Nanobody mutations against a Bacillota effector-binding protein

The target is a Bacillota protein annotated as "transcription activator effector binding", possibly just one domain of it. Its site combines strands, loops and a helix face.

Target: MIESGKEFIMENVLSLRKKMTQKELDNQLEKIGEFLQNNGATQAGPIVTVTFGIETKEREPLLDMEILVPMDKELELSGDYVFKPLFRITNAVYARHKGNPADLQRTYNEMILFIQENNLQQITVGYNVLINEPMPGLTLDDMIIDVYIGINPNIL

Starting nanobody: QVQLQESGGGLVQAGGSLRLSCTTSGLTSSINVYSWFRQAPGEEREFVGAIDGEDGSTDYADSVKGRFTISRDNAKNTFYLQMNSLKTEDTAVYYCAAWKAGEYPFAGVTYYWGQGTQVTVSS

The two are predicted to dock like this:
Amino acid sequence: MIESGKEFIMENVLSLRKKMTQKELDNQLEKIGEFLQNNGATQAGPIVTVTFGIETKEREPLLDMEILVPMDKELELSGDYVFKPLFRITNAVYARHKGNPADLQRTYNEMILFIQENNLQQITVGYNVLINEPMPGLTLDDMIIDVYIGINPNIL
Amino acid sequence: QVQLQESGGGLVQAGGSLRLSCTTSGLTSSINVYSWFRQAPGEEREFVGAIDGEDGSTDYADSVKGRFTISRDNAKNTFYLQMNSLKTEDTAVYYCAAWKAGEYPFAGVTYYWGQGTQVTVSS
């Protein structure tokens, strides 16, 4: 079911923006987890990923991505990690994707059609909220990803 | 549905040659990259080589460069891995793969994988 007028908010966010392969993404997620543990912090909610572009002339796809990790407290960040006190998506079109992330194109196709059919104006890229993360006993086919696309709130 | 199927694996003596085939079916649009990966027991899957779906340019892992060659036959919907001067360390399950970037980059890429074929290089 596709819904409009949805909101998503996270506080104390660790942000990493980098061009990555899938293996590099997995490594970065692991490093972020270790960094939080070593600094006495914990993940306070779902991880959000955003892909802004894909370079297709590489040995493997190179994704221009941002990883957003909500923390239970503010930390002093350095290097490639940027602190965002607030991450907010307002007035969004929302859908829940159930199943393998490889099928996300279908969910996005439906959301873009909904946006077009309702004469809405997309003002953000899509945000993937990883509701459950891969873990022992959970396959990729069991994943739940909430997708948000920001919409211009102006009627005119 | 897109399906990839490997064939041509088997037992070969070191110094020998073997040709793997990957037959693709259900493709209705262009693929960005066709590739080969391999996985030895107890190791992570590693990149072997790739061929660009549009311009045919190739890329290879350093461990196989000069010995392995990737090619395509569009008429047969098949791409190949020619393996020459085989070494015992080339023993692995070989997987063919393909990936395509869709219209929406925020949905990521679509990967297609074969089931794998065993290559065993004996001394």
């Amino acid at each position: 079911m596709i819904e409009s007028g949805k909101e998503f908010i996270m506080e104390n966010v660790l942000s990493l923006r980098k061009k990555m392969t899938q293996k590099e993404l997995d490594n970065q997620l692991e490093k972020i987890g270790e960094f939080l543990q070593n600094n006495g912090a914990t993940q306070a909610g779902p991880i959000v990923t955003v892909t802004f572009g894909i370079e297709t002339k590489e040995r493997e796809p190179l994704l221009d991505m941002e990883i957003l990790v909500p923390m239970d407290k503010e930390l002093e960040l350095s290097g490639d990690y940027v602190f965002k006190p607030l991450f907010r998506i307002t007035n969004a079109v929302y859908a829940r994707h159930k199943g393998n992330p490889a099928d996300l194109q279908r969910t996005y196709n439906e959301m873009i059609l909904f946006i077009q059919e309702n004469n809405l104006q997309q003002i953000t890229v899509g945000y993937n909220v990883l509701i459950n993360e891969p873990m022992p006993g959970l396959t990729l086919d069991d994943m739940i990803i909430d997708v948000y696309i920001g919409i211009n709130p102006n009627i005119l | 549905q897109v399906q990839l199927q490997e064939s041509g694996g088997g037992l070969v003596q070191a110094g020998g040659s073997l040709r793997l085939s990957c037959t693709t079916s259900g493709l209705t649009s262009s693929i960005n990259v066709y590739s080969w990966f391999r996985q030895a027991p107890g190791e992570e899957r590693e990149f072997v080589g790739a061929i660009d779906g549009e311009d045919g340019s190739t890329d290879y892992a350093d461990s196989v460069k000069g010995r392995f060659t990737i090619s395509r036959d569009n008429a047969k919907n098949t791409f190949y891995l020619q393996m020459n001067s085989l070494k015992t360390e080339d023993t692995a399950v070989y997987y063919c793969a393909a990936w395509k970037a869709g219209e929406y980059p925020f949905a990521g890429v679509t990967y297609y994988w074969g089931q794998g074929t065993q290559v065993t290089v004996s001394s």

Residues are numbered sequentially along each chain, without an antibody scheme. All structures and changes in binding are predictions rather than measurements. Each design mutates the best design so far and is compared with it.

1. Binder Asn32 (CDR1) touches target Thr56, while Phe106 and Tyr111 (CDR3) touch target Val125 and Pro61. Would you expect Asn32→Pro/Phe106→Val/Tyr111→Asn to loosen the binder's hold? Prediction: Yes, greatly. No reliable binding arrangement emerges. Losing two aromatic rings may hurt, but the mutations cannot be judged separately.

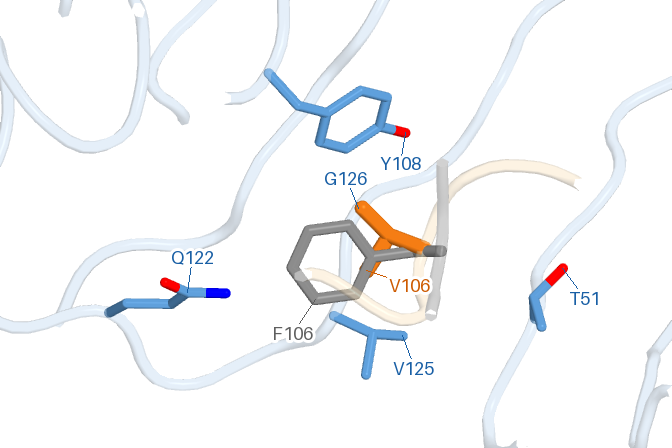
Phe106→Val near target Tyr108 and Val125, with the old side chain gray, the new one orange and target residues blue. Each close-up shows one of several predicted models, with close polar atoms joined by dashes; some don't hold up in repeat predictions, and the text doesn't count them.

2. Binder Gly102 (CDR3) grazes target Gln105. For binding, is Gly102→Met an upgrade or a downgrade? Prediction: A downgrade. The binder's placement becomes uncertain. The loop may need glycine's small size or backbone freedom.

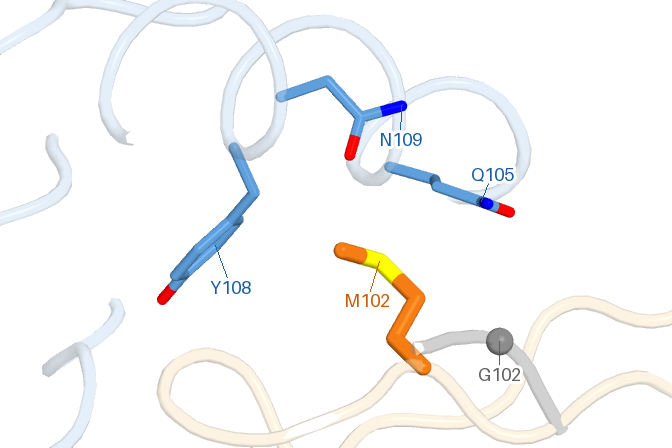
Gly102→Met with target Gln105, Tyr108 and Asn109.

3. Binder Gly53 (CDR2) has no lasting target contact, and Phe106 touches target Val125. Can you tell how binding shifts, if at all, with Gly53→Ala/Phe106→Glu? Prediction: It shifts upward, making this the best design so far. Glu106 lies against target Tyr108 and Gly126, hydrogen-bonds to the Gly126 backbone, and uses its own backbone to bond with target Asn128. Polar pairing may suit this edge, though Ala53, still without steady contact, could help indirectly.

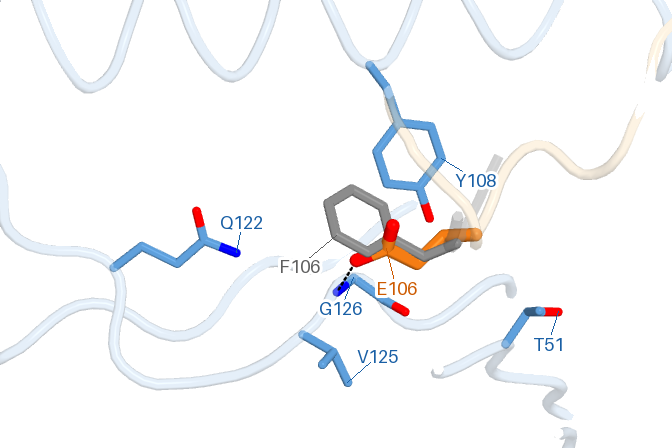
Phe106→Glu with target Tyr108, Val125 and Gly126.

4. Binder Asn32 rests against target Thr56. Would Asn32→Arg be worth keeping? Prediction: Yes, binding improves, and it carries forward. Arg32 hydrogen-bonds to the target Ile54 backbone, binder Val33 meets target Arg59, and binder Trp99 bonds to the Arg59 backbone. Salt bridges to target Lys57 disappear, suggesting that the new contacts matter more.

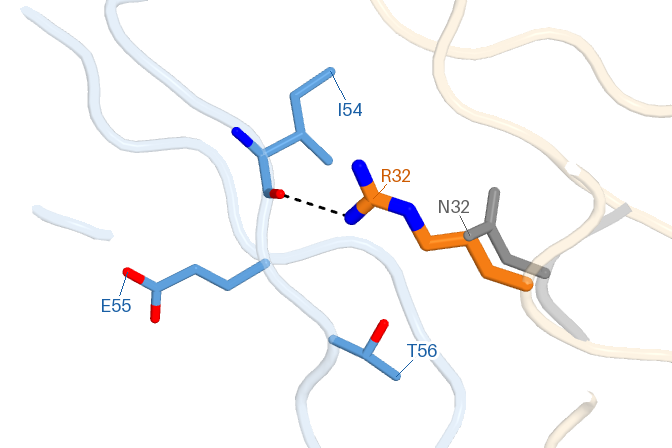
Asn32→Arg with target Ile54, Glu55 and Thr56.

5. In CDR3, Gly102 skims target Gln105, the Glu103 backbone bonds to it, and Val109 touches target Ile54 and Pro61. Would you expect Gly102→Met/Glu103→Pro/Val109→Tyr to loosen the hold? Prediction: Yes, sharply. Met102 presses against Gln105 and Tyr109 reaches target Leu63, but the contacts just gained by binder Arg32, Val33 and Trp99 vanish. Met102 is a suspect, given design 2.

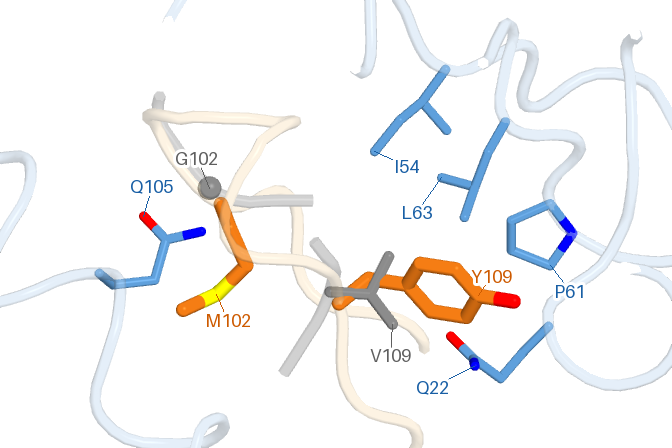
Val109→Tyr and Gly102→Met with target Ile54, Pro61, Leu63 and Gln105.

6. Binder Glu103 bonds to target Gln105, Pro105 covers the target strand from Thr51 to Ile54, and Glu106 bonds to target Gly126 and Asn128. Is Glu103→Pro/Pro105→Phe/Glu106→Tyr an upgrade or a downgrade? Prediction: A steep downgrade, with no dependable placement. Two new aromatic rings may crowd the site, and losing Pro105 may relax the loop.

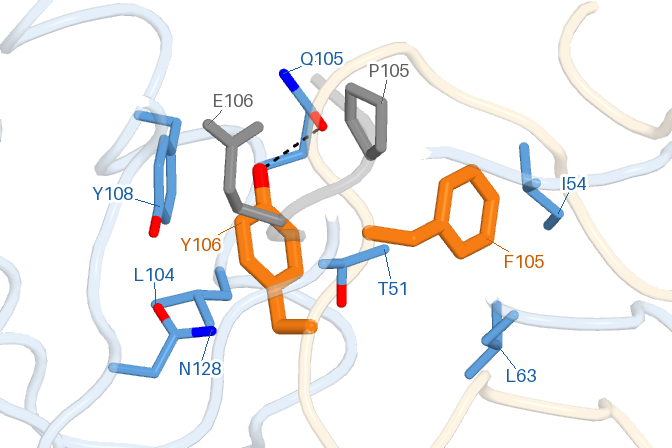
Glu106→Tyr and Pro105→Phe with target Thr51, Ile54, Tyr108 and Asn128.

7. Binder Glu103 and Tyr104 bond through their backbones to target Gln105, and Tyr104 also lies along target Tyr108, Asn109 and Ile112. Binder Val109 touches target Ile54 and Pro61. How does binding shift with Glu103→Pro/Tyr104→Asn/Val109→Tyr? Prediction: Upward, and all three carry forward. Pro103 sits against Gln105, Asn104 adds a side-chain hydrogen bond to it, and Tyr109 covers target Pro61 and Leu63. Binder Tyr111 now bonds to target Glu60. Design 5 shares two of these mutations, so keeping Gly102, adding Asn104, or both likely explains the difference.

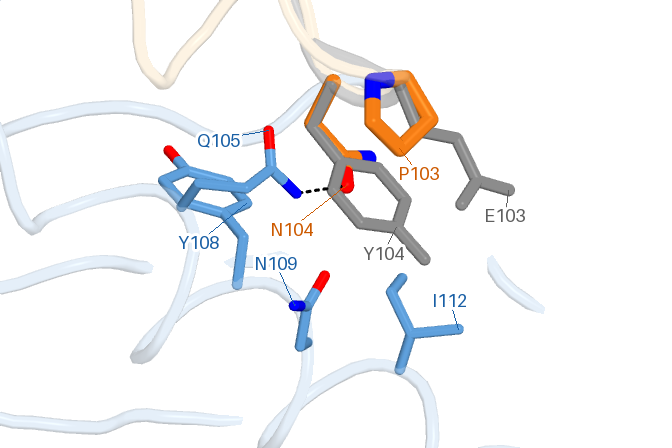
Tyr104→Asn and Glu103→Pro with target Gln105, Tyr108, Asn109 and Ile112.

8. Binder Pro103 rests on target Gln105. Would Pro103→Leu be worth keeping? Prediction: No, binding declines steeply. Leu103 only brushes Gln105, and binder Val33, Ala50 and Trp99 lose their contacts with target Arg59. Proline's rigidity may support this version of the loop.

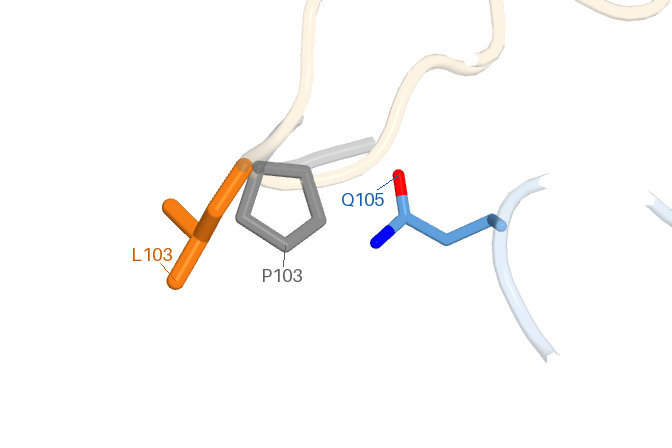
Pro103→Leu with target Gln105.

9. Binder Asp59 (CDR2) forms a salt bridge with target Arg59. Would you expect Asp59→Gly to loosen the hold? Prediction: Yes, severely. The binder finds no convincing position, probably because glycine offers nothing to balance the arginine's charge.

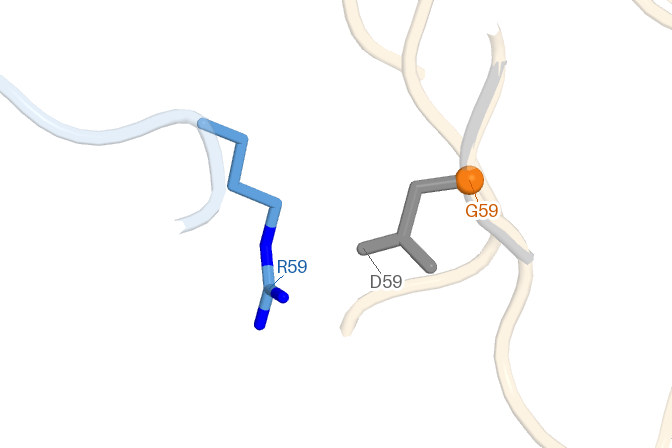
Asp59→Gly, overlaid on the earlier design's pose, with target Arg59.

10. Binder Arg32 bonds to the target Ile54 backbone, Gly102 grazes target Gln105, and Pro105 covers target Thr51 to Ile54. Is Arg32→Glu/Gly102→Leu/Pro105→Met an upgrade or a downgrade? Prediction: A major downgrade. Leu102 meets Gln105 and Met105 still covers the strand, but Glu32 merely touches target Thr56, and several contacts with target Arg59 go. Charge reversal and added bulk could both contribute.

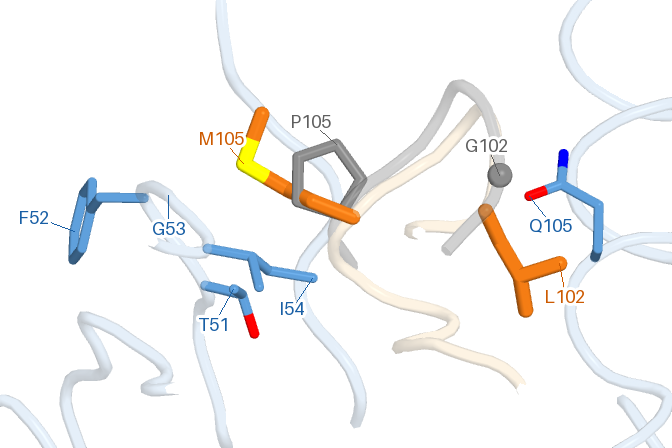
Pro105→Met and Gly102→Leu with target Thr51 to Ile54 and Gln105.

11. Binder Trp99 (CDR3) spans target Ile54, Thr56, Glu60 and Pro61. Binder Asn104 bonds to target Gln105, and Tyr109 covers target Pro61 and Leu63. How does binding shift with Trp99→Tyr/Asn104→His/Tyr109→Ser? Prediction: Far downward, leaving the arrangement unresolved. Smaller side chains at 99 and 109 may leave the patch around Pro61 poorly covered.

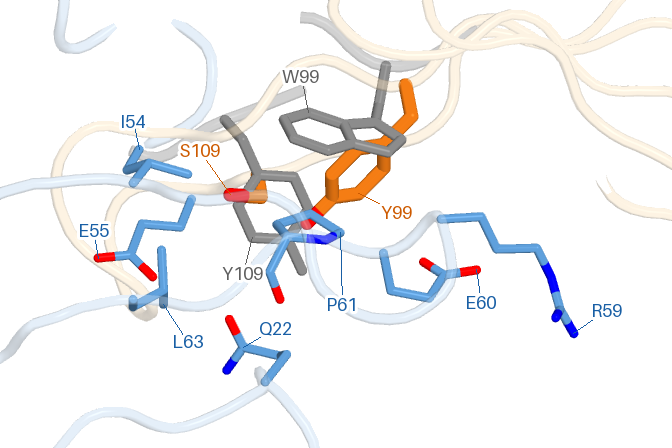
Trp99→Tyr and Tyr109→Ser, overlaid on the earlier design's pose, with target Ile54, Arg59, Pro61 and Leu63.

12. In CDR3, Ala101 touches target Ile54 and Thr110 skims target Ala102. Would Ala101→Leu/Thr110→Val be worth keeping? Prediction: No, binding falls sharply, and no trustworthy complex emerges. Leucine may be too large beside Ile54, although losing threonine's hydroxyl could also matter.

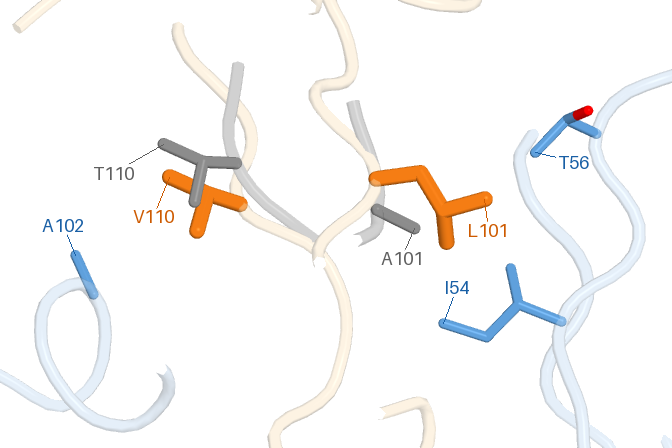
Ala101→Leu and Thr110→Val with target Ile54, Thr56 and Ala102.

13. Binder Ala50 (CDR2) sits against target Arg59. Would you expect Ala50→Arg to loosen the hold? Prediction: Yes, greatly. Arg50 bonds to the backbones of target Thr56 and Glu58, and salt bridges to target Lys57 return. However, binder Arg32 and Trp99 lose their bonds to the target backbone. A bulky positive residue probably displaces Arg59.

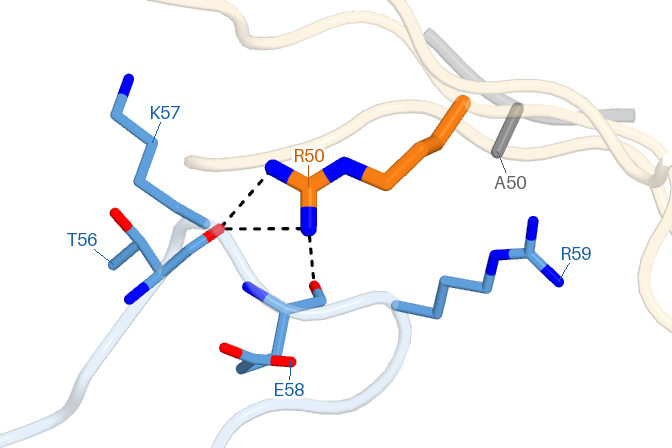
Ala50→Arg with target Thr56, Lys57, Glu58 and Arg59.

14. Binder Val33 (CDR1) touches target Arg59, Tyr109 covers target Pro61 and Leu63, and Tyr111 bonds to target Glu60. Is Val33→Thr/Tyr109→Thr/Tyr111→His an upgrade or a downgrade? Prediction: A large downgrade, with no settled position. All three reduce nonpolar surface, a plausible shared cause.

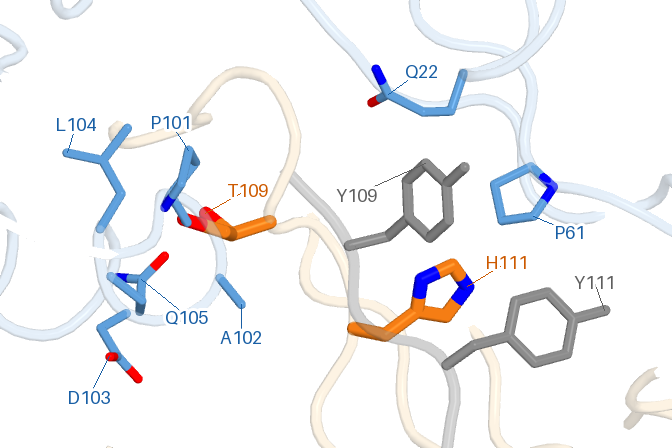
Tyr109→Thr and Tyr111→His with target Gln22, Pro61 and Pro101 to Gln105.

15. Besides covering the patch around target Pro61, binder Trp99 bonds to the target Arg59 backbone. How does binding shift with Trp99→Phe? Prediction: Far downward, and the placement becomes doubtful. Phenylalanine is smaller and lacks the ring NH, so coverage and hydrogen bonding probably both suffer.

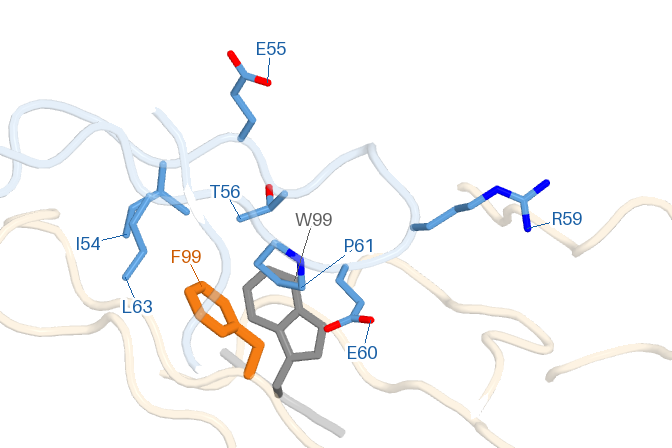
Trp99→Phe with target Ile54, Thr56, Arg59, Glu60 and Pro61.

Design 7 is the best overall and is predicted to bind far better than the start. It carries Asn32→Arg/Gly53→Ala/Glu103→Pro/Tyr104→Asn/Phe106→Glu/Val109→Tyr.

Final nanobody: QVQLQESGGGLVQAGGSLRLSCTTSGLTSSIRVYSWFRQAPGEEREFVGAIDAEDGSTDYADSVKGRFTISRDNAKNTFYLQMNSLKTEDTAVYYCAAWKAGPNPEAGYTYYWGQGTQVTVSS

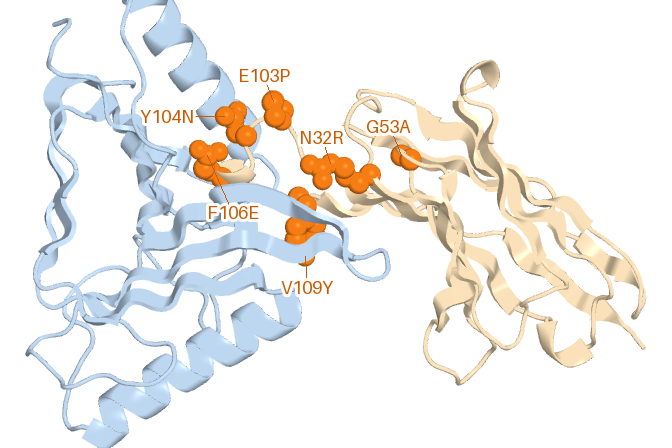
The final complex, with the target pale blue, the binder pale orange and the mutated side chains as orange spheres.

Against this target, the predictions favor surrounding its Arg59 with an acidic binder Asp59, a small Ala50, and nonpolar Val33 and Phe47. They favor binder Trp99 and Arg32 for hydrogen bonds to the target backbone, and a rigid Pro103 beside target Gln105. With less direct evidence, they favor binder Asn104 at that same glutamine, Pro105 on the target strand, Glu106 by target Gly126, and tyrosines at 109 and 111 near target Pro61 and Glu60.

The predictions disfavor shrinking binder Trp99, removing Asp59, or enlarging Ala50, Gly102 and possibly Ala101. Salt bridges to target Lys57 appear dispensable, and extra contacts seem a poor trade whenever they disturb the grip around target Arg59.